Fitting a nanobody to an acidic patch on an excisionase

An acidic protein surface poses a chemical problem: its carboxylates are well solvated, and a binder that covers them must replace the interactions they had with water. The site studied here combined such a patch with a loop and a partly nonpolar helix. It belonged to a DUF1233 family excisionase from Alkalinema sp. RU_4_3, and the sequence used may represent one domain of that protein. All structures and binding effects below were model predictions, and experiments might show something different.

Target sequence: MNRDLMRGSEVRALLGISKKTLQRYRDDDWHEGIHYFKPKQQCYYNRPLIEDWIRNHGSDPAAHQRAMEAWLKANQTQKRSRG

Starting nanobody sequence: QVQLQESGGGLVQAGGSLRLSCAASGNVIFIKNEGWYRQAPGKERELVASISKKGNTNYADSVKGRFTISRDNAKNTVYLQMNSLKPEDTAVYYCAAANKVDSRTARLPESQVYYWGQGTQVTVSS

This is the structural model for those sequences.
């Protein structure tokens, strides 16, 4: 199992939140393709970035922005950027 | 890095229409809310209209019924259709974008704006 991906139940347990609150975070604060992925109907969540968001979004939102940008850069290939 | 490029500004007679466009490029995945601010000489910058990626909209009272904001997600472009223009609509119009949103209201407070365009002049002559 890839520990870098969480299912919705794991995210709810980690944050102590309801399904409704989880949906609000997806709608309002989190970005598909960064914090979560929806390959079909179910969402999978990017554990490192969810954990960074927990630590930083309130106290240092710029740090979380940098973490998102760094993750996106590290997970893009040089071939895709030339494509 | 997100770049916002405005177009469509210019001179128009009162009662006329203009359509502003704002094309986003770069890491557009970070955009959750977009809109238009304007600043007239000697006035504070004010929100005109905003739209979320899901299509929810918000308008300043002074433009309701005259202006329409819309988006084309395939082109990463937001439009402001400005009808029944008045001299008091004369201002520099700025495209603005935020990386979060209140999806119920699509409000775009200036403090949440993370990306700004260069501005485009709209001049409405009497």
């Amino acid at each position: 199992m890839n520990r870098d991906l969480m299912r919705g139940s794991e995210v709810r347990a980690l944050l102590g939140i309801s399904k409704k609150t989880l949906q609000r975070y997806r709608d309002d604060d989190w970005h598909e393709g960064i914090h979560y992925f929806k390959p079909k109907q179910q969402c999978y969540y990017n554990r490192p970035l969810i954990e960074d968001w927990i630590r930083n979004h309130g106290s240092d939102p710029a740090a979380h922005q940098r973490a998102m940008e760094a993750w996106l850069k590290a997970n893009q290939t040089q071939k895709r950027s030339r494509g | 890095q997100v770049q916002l490029q405005e177009s469509g500004g210019g001179l128009v007679q009162a009662g006329g229409s203009l359509r502003l466009s704002c094309a986003a490029s770069g890491n557009v995945i970070f955009i959750k809310n977009e809109g238009w601010y304007r600043q007239a000489p000697g006035k504070e910058r004010e929100l005109v209209a905003s739209i979320s990626k899901k299509g929810n909209t918000n308008y300043a009272d002074s433009v309701k019924g005259r202006f329409t904001i819309s988006r084309d997600n395939a082109k990463n472009t937001v439009y402001l259709q400005m009808n029944s223009l008045k001299p008091e609509d004369t201002a520099v119009y700025y495209c603005a974008a935020a990386n979060k949103v209140d999806s119920r209201t699509a409000r775009l407070p200036e403090s949440q704006v993370y990306y700004w365009g260069q501005g485009t002049q709209v001049t409405v002559s009497s």

Numbering runs sequentially along each chain, without an antibody scheme. Every substitution was made in the nanobody, and each variant was compared with the parent sequence, the best design up to that point.

Round 1 put arginine in place of Phe30, in CDR1, and was computed to be strongly unfavorable. The phenyl ring had rested against the target's Ile34, Met68, Glu69 and Leu72, whereas the variant could not be placed reliably. Despite the glutamate, this patch was mostly nonpolar and probably a poor home for a charged group.

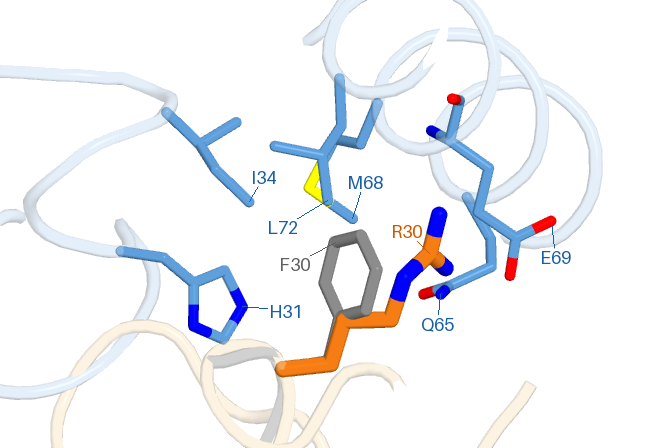
Arginine in place of Phe30, laid onto the parent's pose near target Ile34, Met68 and Leu72, with the old side chain gray, the new one orange and target residues blue. The close-ups each come from a single predicted structure, whose polar contacts are dashed; the text counts only contacts that most of the models share.

Round 2 combined alanine in place of Val101 with arginine in place of Gln112, both in CDR3, and predicted binding was essentially unchanged. Position 101 kept its backbone hydrogen bond to the target's Asp28, which needs no particular side chain, and position 112 made no lasting contact in either form. The nanobody's Lys100 gained a salt bridge to target Asp29, while its Lys32 lost packing against Asp28. The parent was kept.

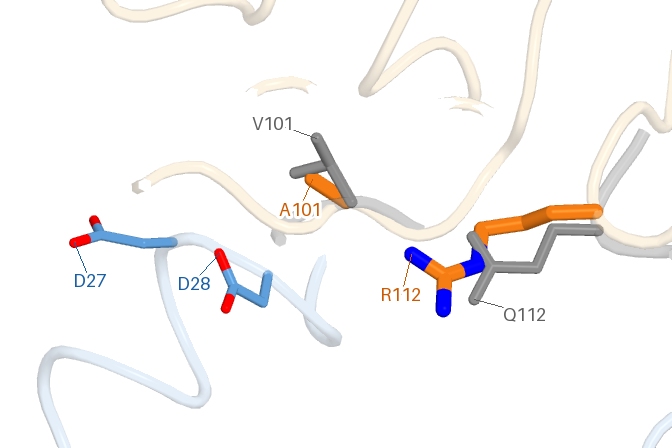
Alanine in place of Val101 and arginine in place of Gln112, with target Asp27 and Asp28.

Leucine in place of Lys32, in CDR1, was predicted to impair binding in round 3. The lysine had donated hydrogen bonds to the backbone of target Arg26, Asp27 and Trp30 while lying against Asp28, Trp30 and His31. The variant's position was uncertain, but a leucine side chain cannot satisfy backbone carbonyls, which plausibly explained the loss.

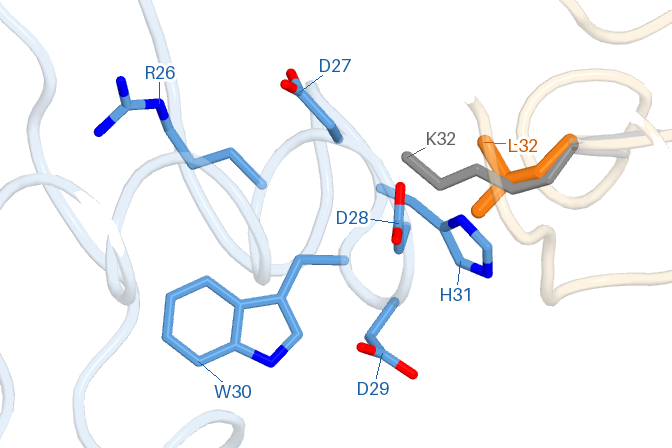
Leucine in place of Lys32, beside target residues Arg26 through His31.

In round 4, aspartate in place of Phe30 was heavily disfavored by the calculation, and no dependable binding geometry emerged. A short carboxylate would cover little of the target's Ile34, Met68 and Leu72 and might repel Glu69. With both charges disfavored, the position appeared to need nonpolar character.

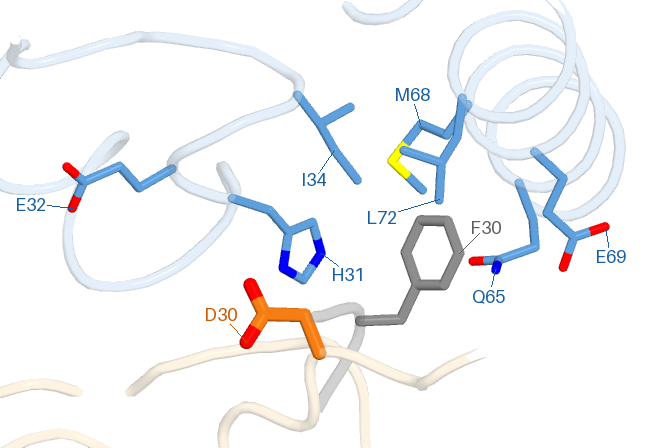
Aspartate in place of Phe30, laid onto the parent's pose near target Ile34, Met68, Glu69 and Leu72.

The round 5 variant, with glutamate in place of Ile29, was predicted to bind far more weakly. This CDR1 isoleucine had packed against target Gly33 and Ile34 and formed a backbone hydrogen bond to His31. The new complex was poorly defined, perhaps because a carboxylate is costly to bury against that loop.

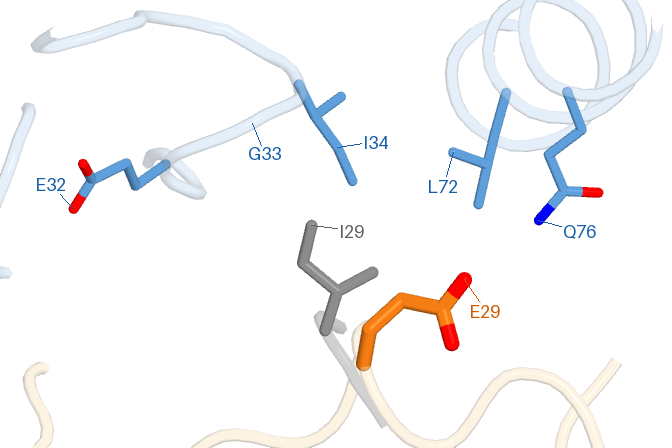
Glutamate in place of Ile29, near target Glu32, Gly33 and Ile34.

Round 6 paired alanine in place of Lys32 with tyrosine in place of Lys100 and was computed to be very unfavorable, leaving the orientation unresolved. Alanine lacked the reach and hydrogen-bond donor of Lys32, while Lys100 had only grazed the target's Asp28 and Asp29. Two positive charges disappeared beside an acidic patch, and their separate effects could not be told apart.

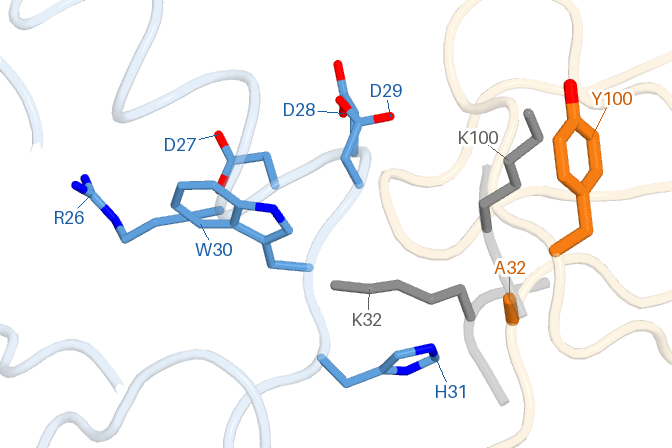
Alanine in place of Lys32 and tyrosine in place of Lys100, with target Arg26 through His31.

Leucine in place of Lys54, in CDR2, was computed to be roughly neutral in round 7. A salt bridge to target Asp27 vanished, and leucine found no stable contact instead. Exposed ion pairs often contribute little because water competes for both partners, which may have been the case here. The parent stayed as it was.

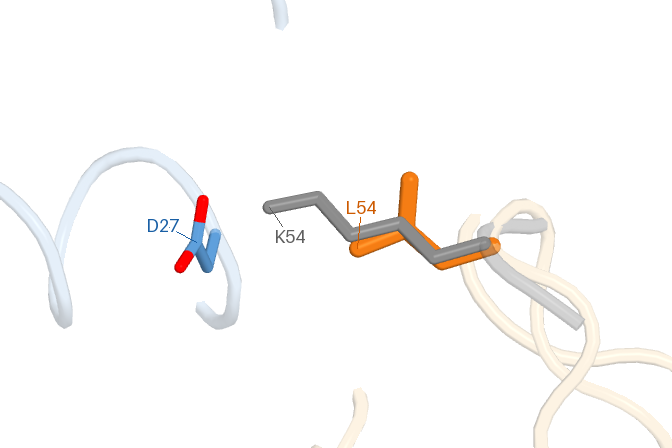
Leucine in place of Lys54, with target Asp27.

Round 8 introduced aspartate in place of Lys32 and histidine in place of Tyr115, a pair predicted to impair binding severely. The model could not settle on a complex. Tyr115, in CDR3, had merely brushed target Gln65, so the likelier cause was the negative charge introduced among the target's carbonyls and aspartates, although neither substitution was tested alone.

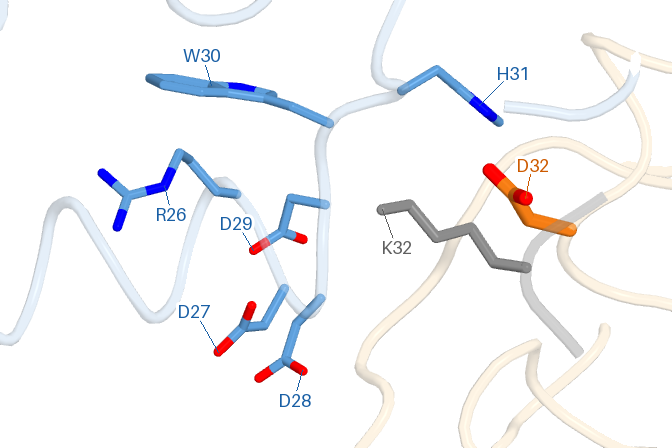
Aspartate in place of Lys32, beside target Arg26 through His31.

In round 9, glutamine in place of Lys100 was disfavored by the calculation, with no trustworthy placement. The lysine's faint contact with target Asp28 and Asp29 did not explain this well. Its charge may have mattered nonetheless, since electrostatic attraction extends beyond direct contact.

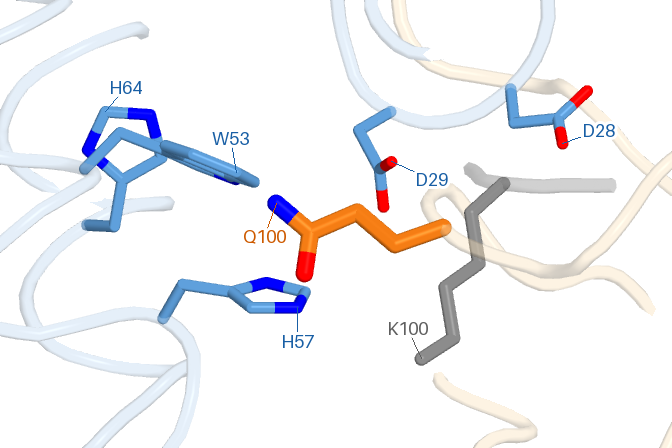
Glutamine in place of Lys100, near target Asp28 and Asp29.

Tyrosine in place of Phe30, together with methionine in place of Tyr115, gave a round 10 variant predicted to bind more weakly. Its arrangement on the target was unclear. The added hydroxyl may have crowded the patch around target Met68 and Leu72, but losing the ring that skimmed Gln65 could also have contributed.

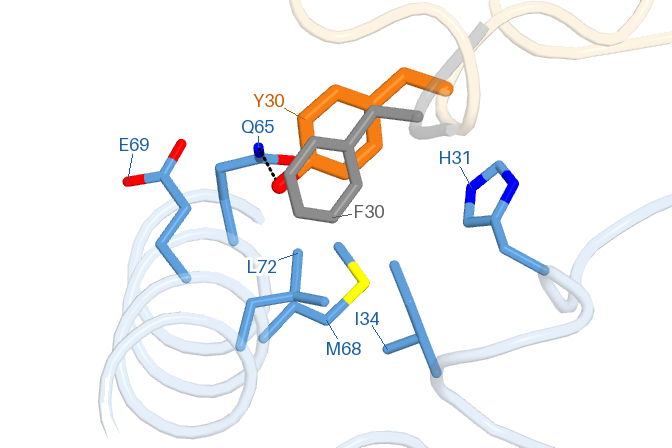
Tyrosine in place of Phe30, near target Ile34, Met68, Glu69 and Leu72.

Round 11, with arginine in place of Lys32 and histidine in place of Ser103, was computed to be unfavorable and yielded no convincing geometry. Ser103, in CDR3, had hydrogen-bonded to target Asp28 through both backbone and side chain. Keeping a positive charge at position 32 was not enough in this pairing, possibly because the guanidinium or the imidazole fitted poorly where a smaller group had been.

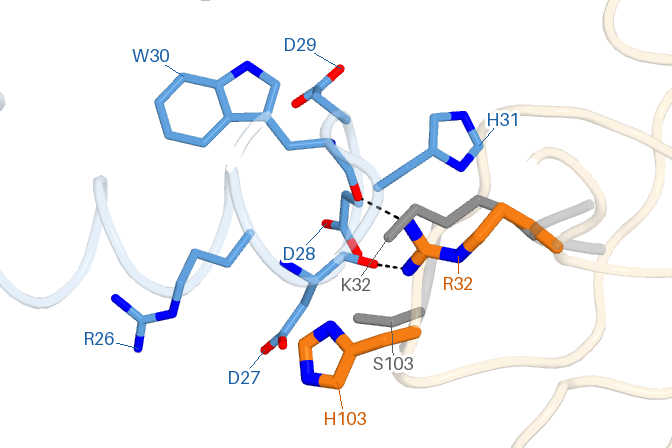
Arginine in place of Lys32 and histidine in place of Ser103, with target Arg26 through His31.

Round 12 brought aspartate in place of Asn99 and lysine in place of Asp102, and the calculation strongly disfavored the pair. In CDR3, Asn99 had hydrogen-bonded to target Gln65 and, through its backbone, to His31, while Asp102 had sat near the like charge of target Asp28. The variant lacked a well-defined binding mode. Any relief of that repulsion was apparently outweighed, perhaps by the new charge at position 99 or by a change in loop shape.

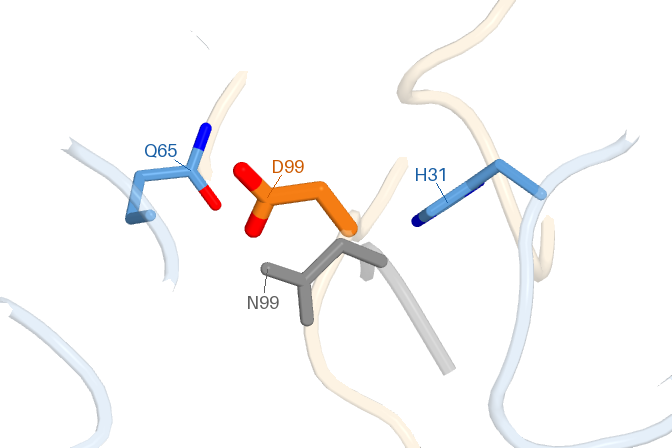
Aspartate in place of Asn99, with target His31 and Gln65.

In round 13, leucine in place of Lys32 with aspartate in place of Ser103 was predicted to impair binding greatly, and the complex was again uncertain. The loss was larger than with this leucine alone. That suggested an added cost from putting a carboxylate where the serine hydroxyl had bonded to target Asp28.

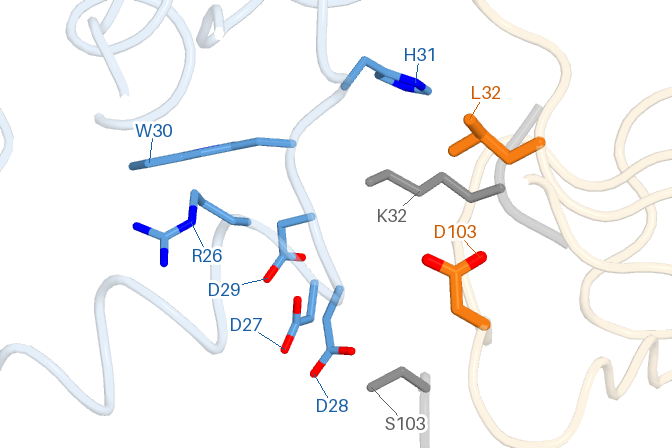
Leucine in place of Lys32 and aspartate in place of Ser103, with target Arg26 through His31.

Leucine in place of Phe30 was predicted to improve binding in round 14. It retained the packing against target Met68, Glu69 and Leu72 but lost that against Ile34, while the nanobody's Ile29 gained contact with Leu72. A smaller side chain that was still nonpolar may have let CDR1 settle closer to the helix. This variant became the parent sequence.

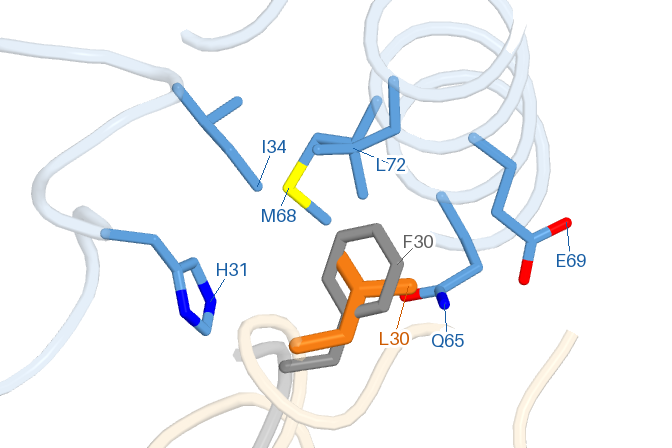
Leucine in place of Phe30, near target Met68, Glu69 and Leu72.

Round 15 added valine in place of Ile29 and arginine in place of Asn99, and the result was predicted to bind much more weakly. No reliable placement was found. Valine may have been too short to span target Gly33, Ile34 and Leu72 as isoleucine had, or arginine too large for the spot by His31 and Gln65.

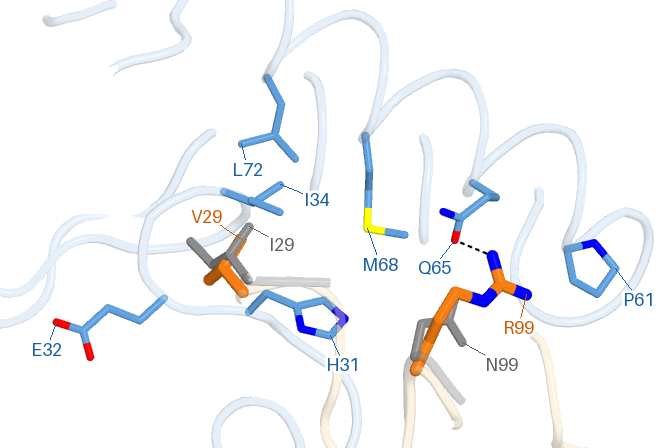
Valine in place of Ile29 and arginine in place of Asn99, near target His31, Ile34, Gln65 and Leu72.

Isoleucine in place of both Lys32 and Tyr114 was computed to be highly unfavorable in round 16, with the binding mode undetermined. In this parent, Tyr114 of CDR3 had packed against target Pro61 and Gln65 and hydrogen-bonded to the backbone of Pro61 and Ala62. Both substitutions removed side-chain donors to the target's backbone, so either could have been costly.

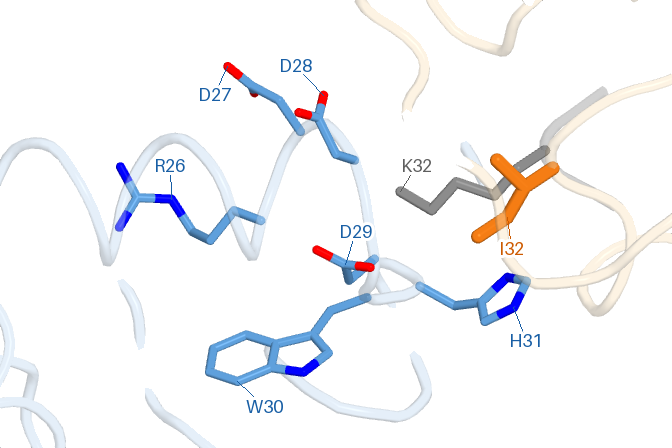
Isoleucine in place of Lys32, beside target Arg26 through His31.

Round 17 combined serine in place of Asn99 with arginine in place of Lys100 and was strongly favored by the calculation. Serine preserved the hydrogen bonds to target His31 and Gln65. Arginine packed against target Asp29 and formed a salt bridge with it, where lysine had made only glancing contact, and the nanobody's Tyr114 gained packing on Ala62. The guanidinium's longer reach offered a plausible explanation, but the gain could be credited only to the pair. Both substitutions were kept.

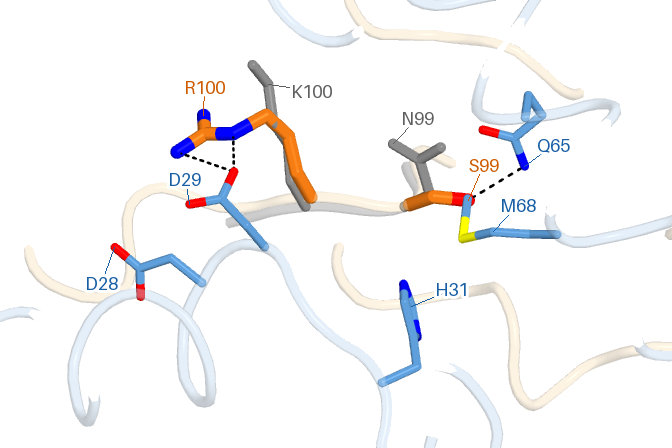
Serine in place of Asn99 and arginine in place of Lys100, with target Asp28, Asp29, His31 and Gln65.

That variant, carrying Leu30, Ser99 and Arg100, was the best overall. It was predicted to bind far more tightly than the starting nanobody, although its modelled interface was only moderately certain.

Final nanobody sequence: QVQLQESGGGLVQAGGSLRLSCAASGNVILIKNEGWYRQAPGKERELVASISKKGNTNYADSVKGRFTISRDNAKNTVYLQMNSLKPEDTAVYYCAAASRVDSRTARLPESQVYYWGQGTQVTVSS

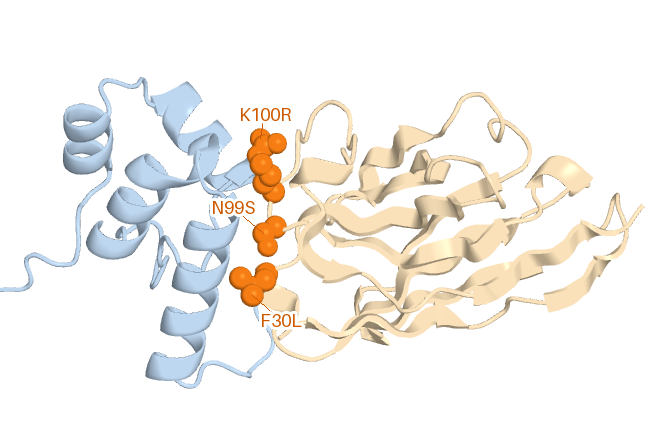
The final complex, with the target pale blue, the nanobody pale orange and the side chains that differ from the start as orange spheres.

For this target, the predictions favored nonpolar CDR1 side chains, Ile29 and Leu30, against the target's Ile34, Met68 and Leu72, with charged residues avoided at both positions. They favored lysine at nanobody position 32, donating hydrogen bonds to the target backbone around Asp27 and Trp30; every variant that replaced it fared worse. In CDR3, they favored a small neutral polar residue at 99 for the target's His31 and Gln65, and a positive charge at 100 for Asp29, best as serine and arginine together. Ser103 and Tyr114 appeared worth keeping, though they were changed only alongside Lys32, whereas positions 54, 101 and 112 tolerated the substitutions tried. Near the target's aspartates, the calculations argued against adding carboxylates or giving up the positive charges at nanobody positions 32 and 100.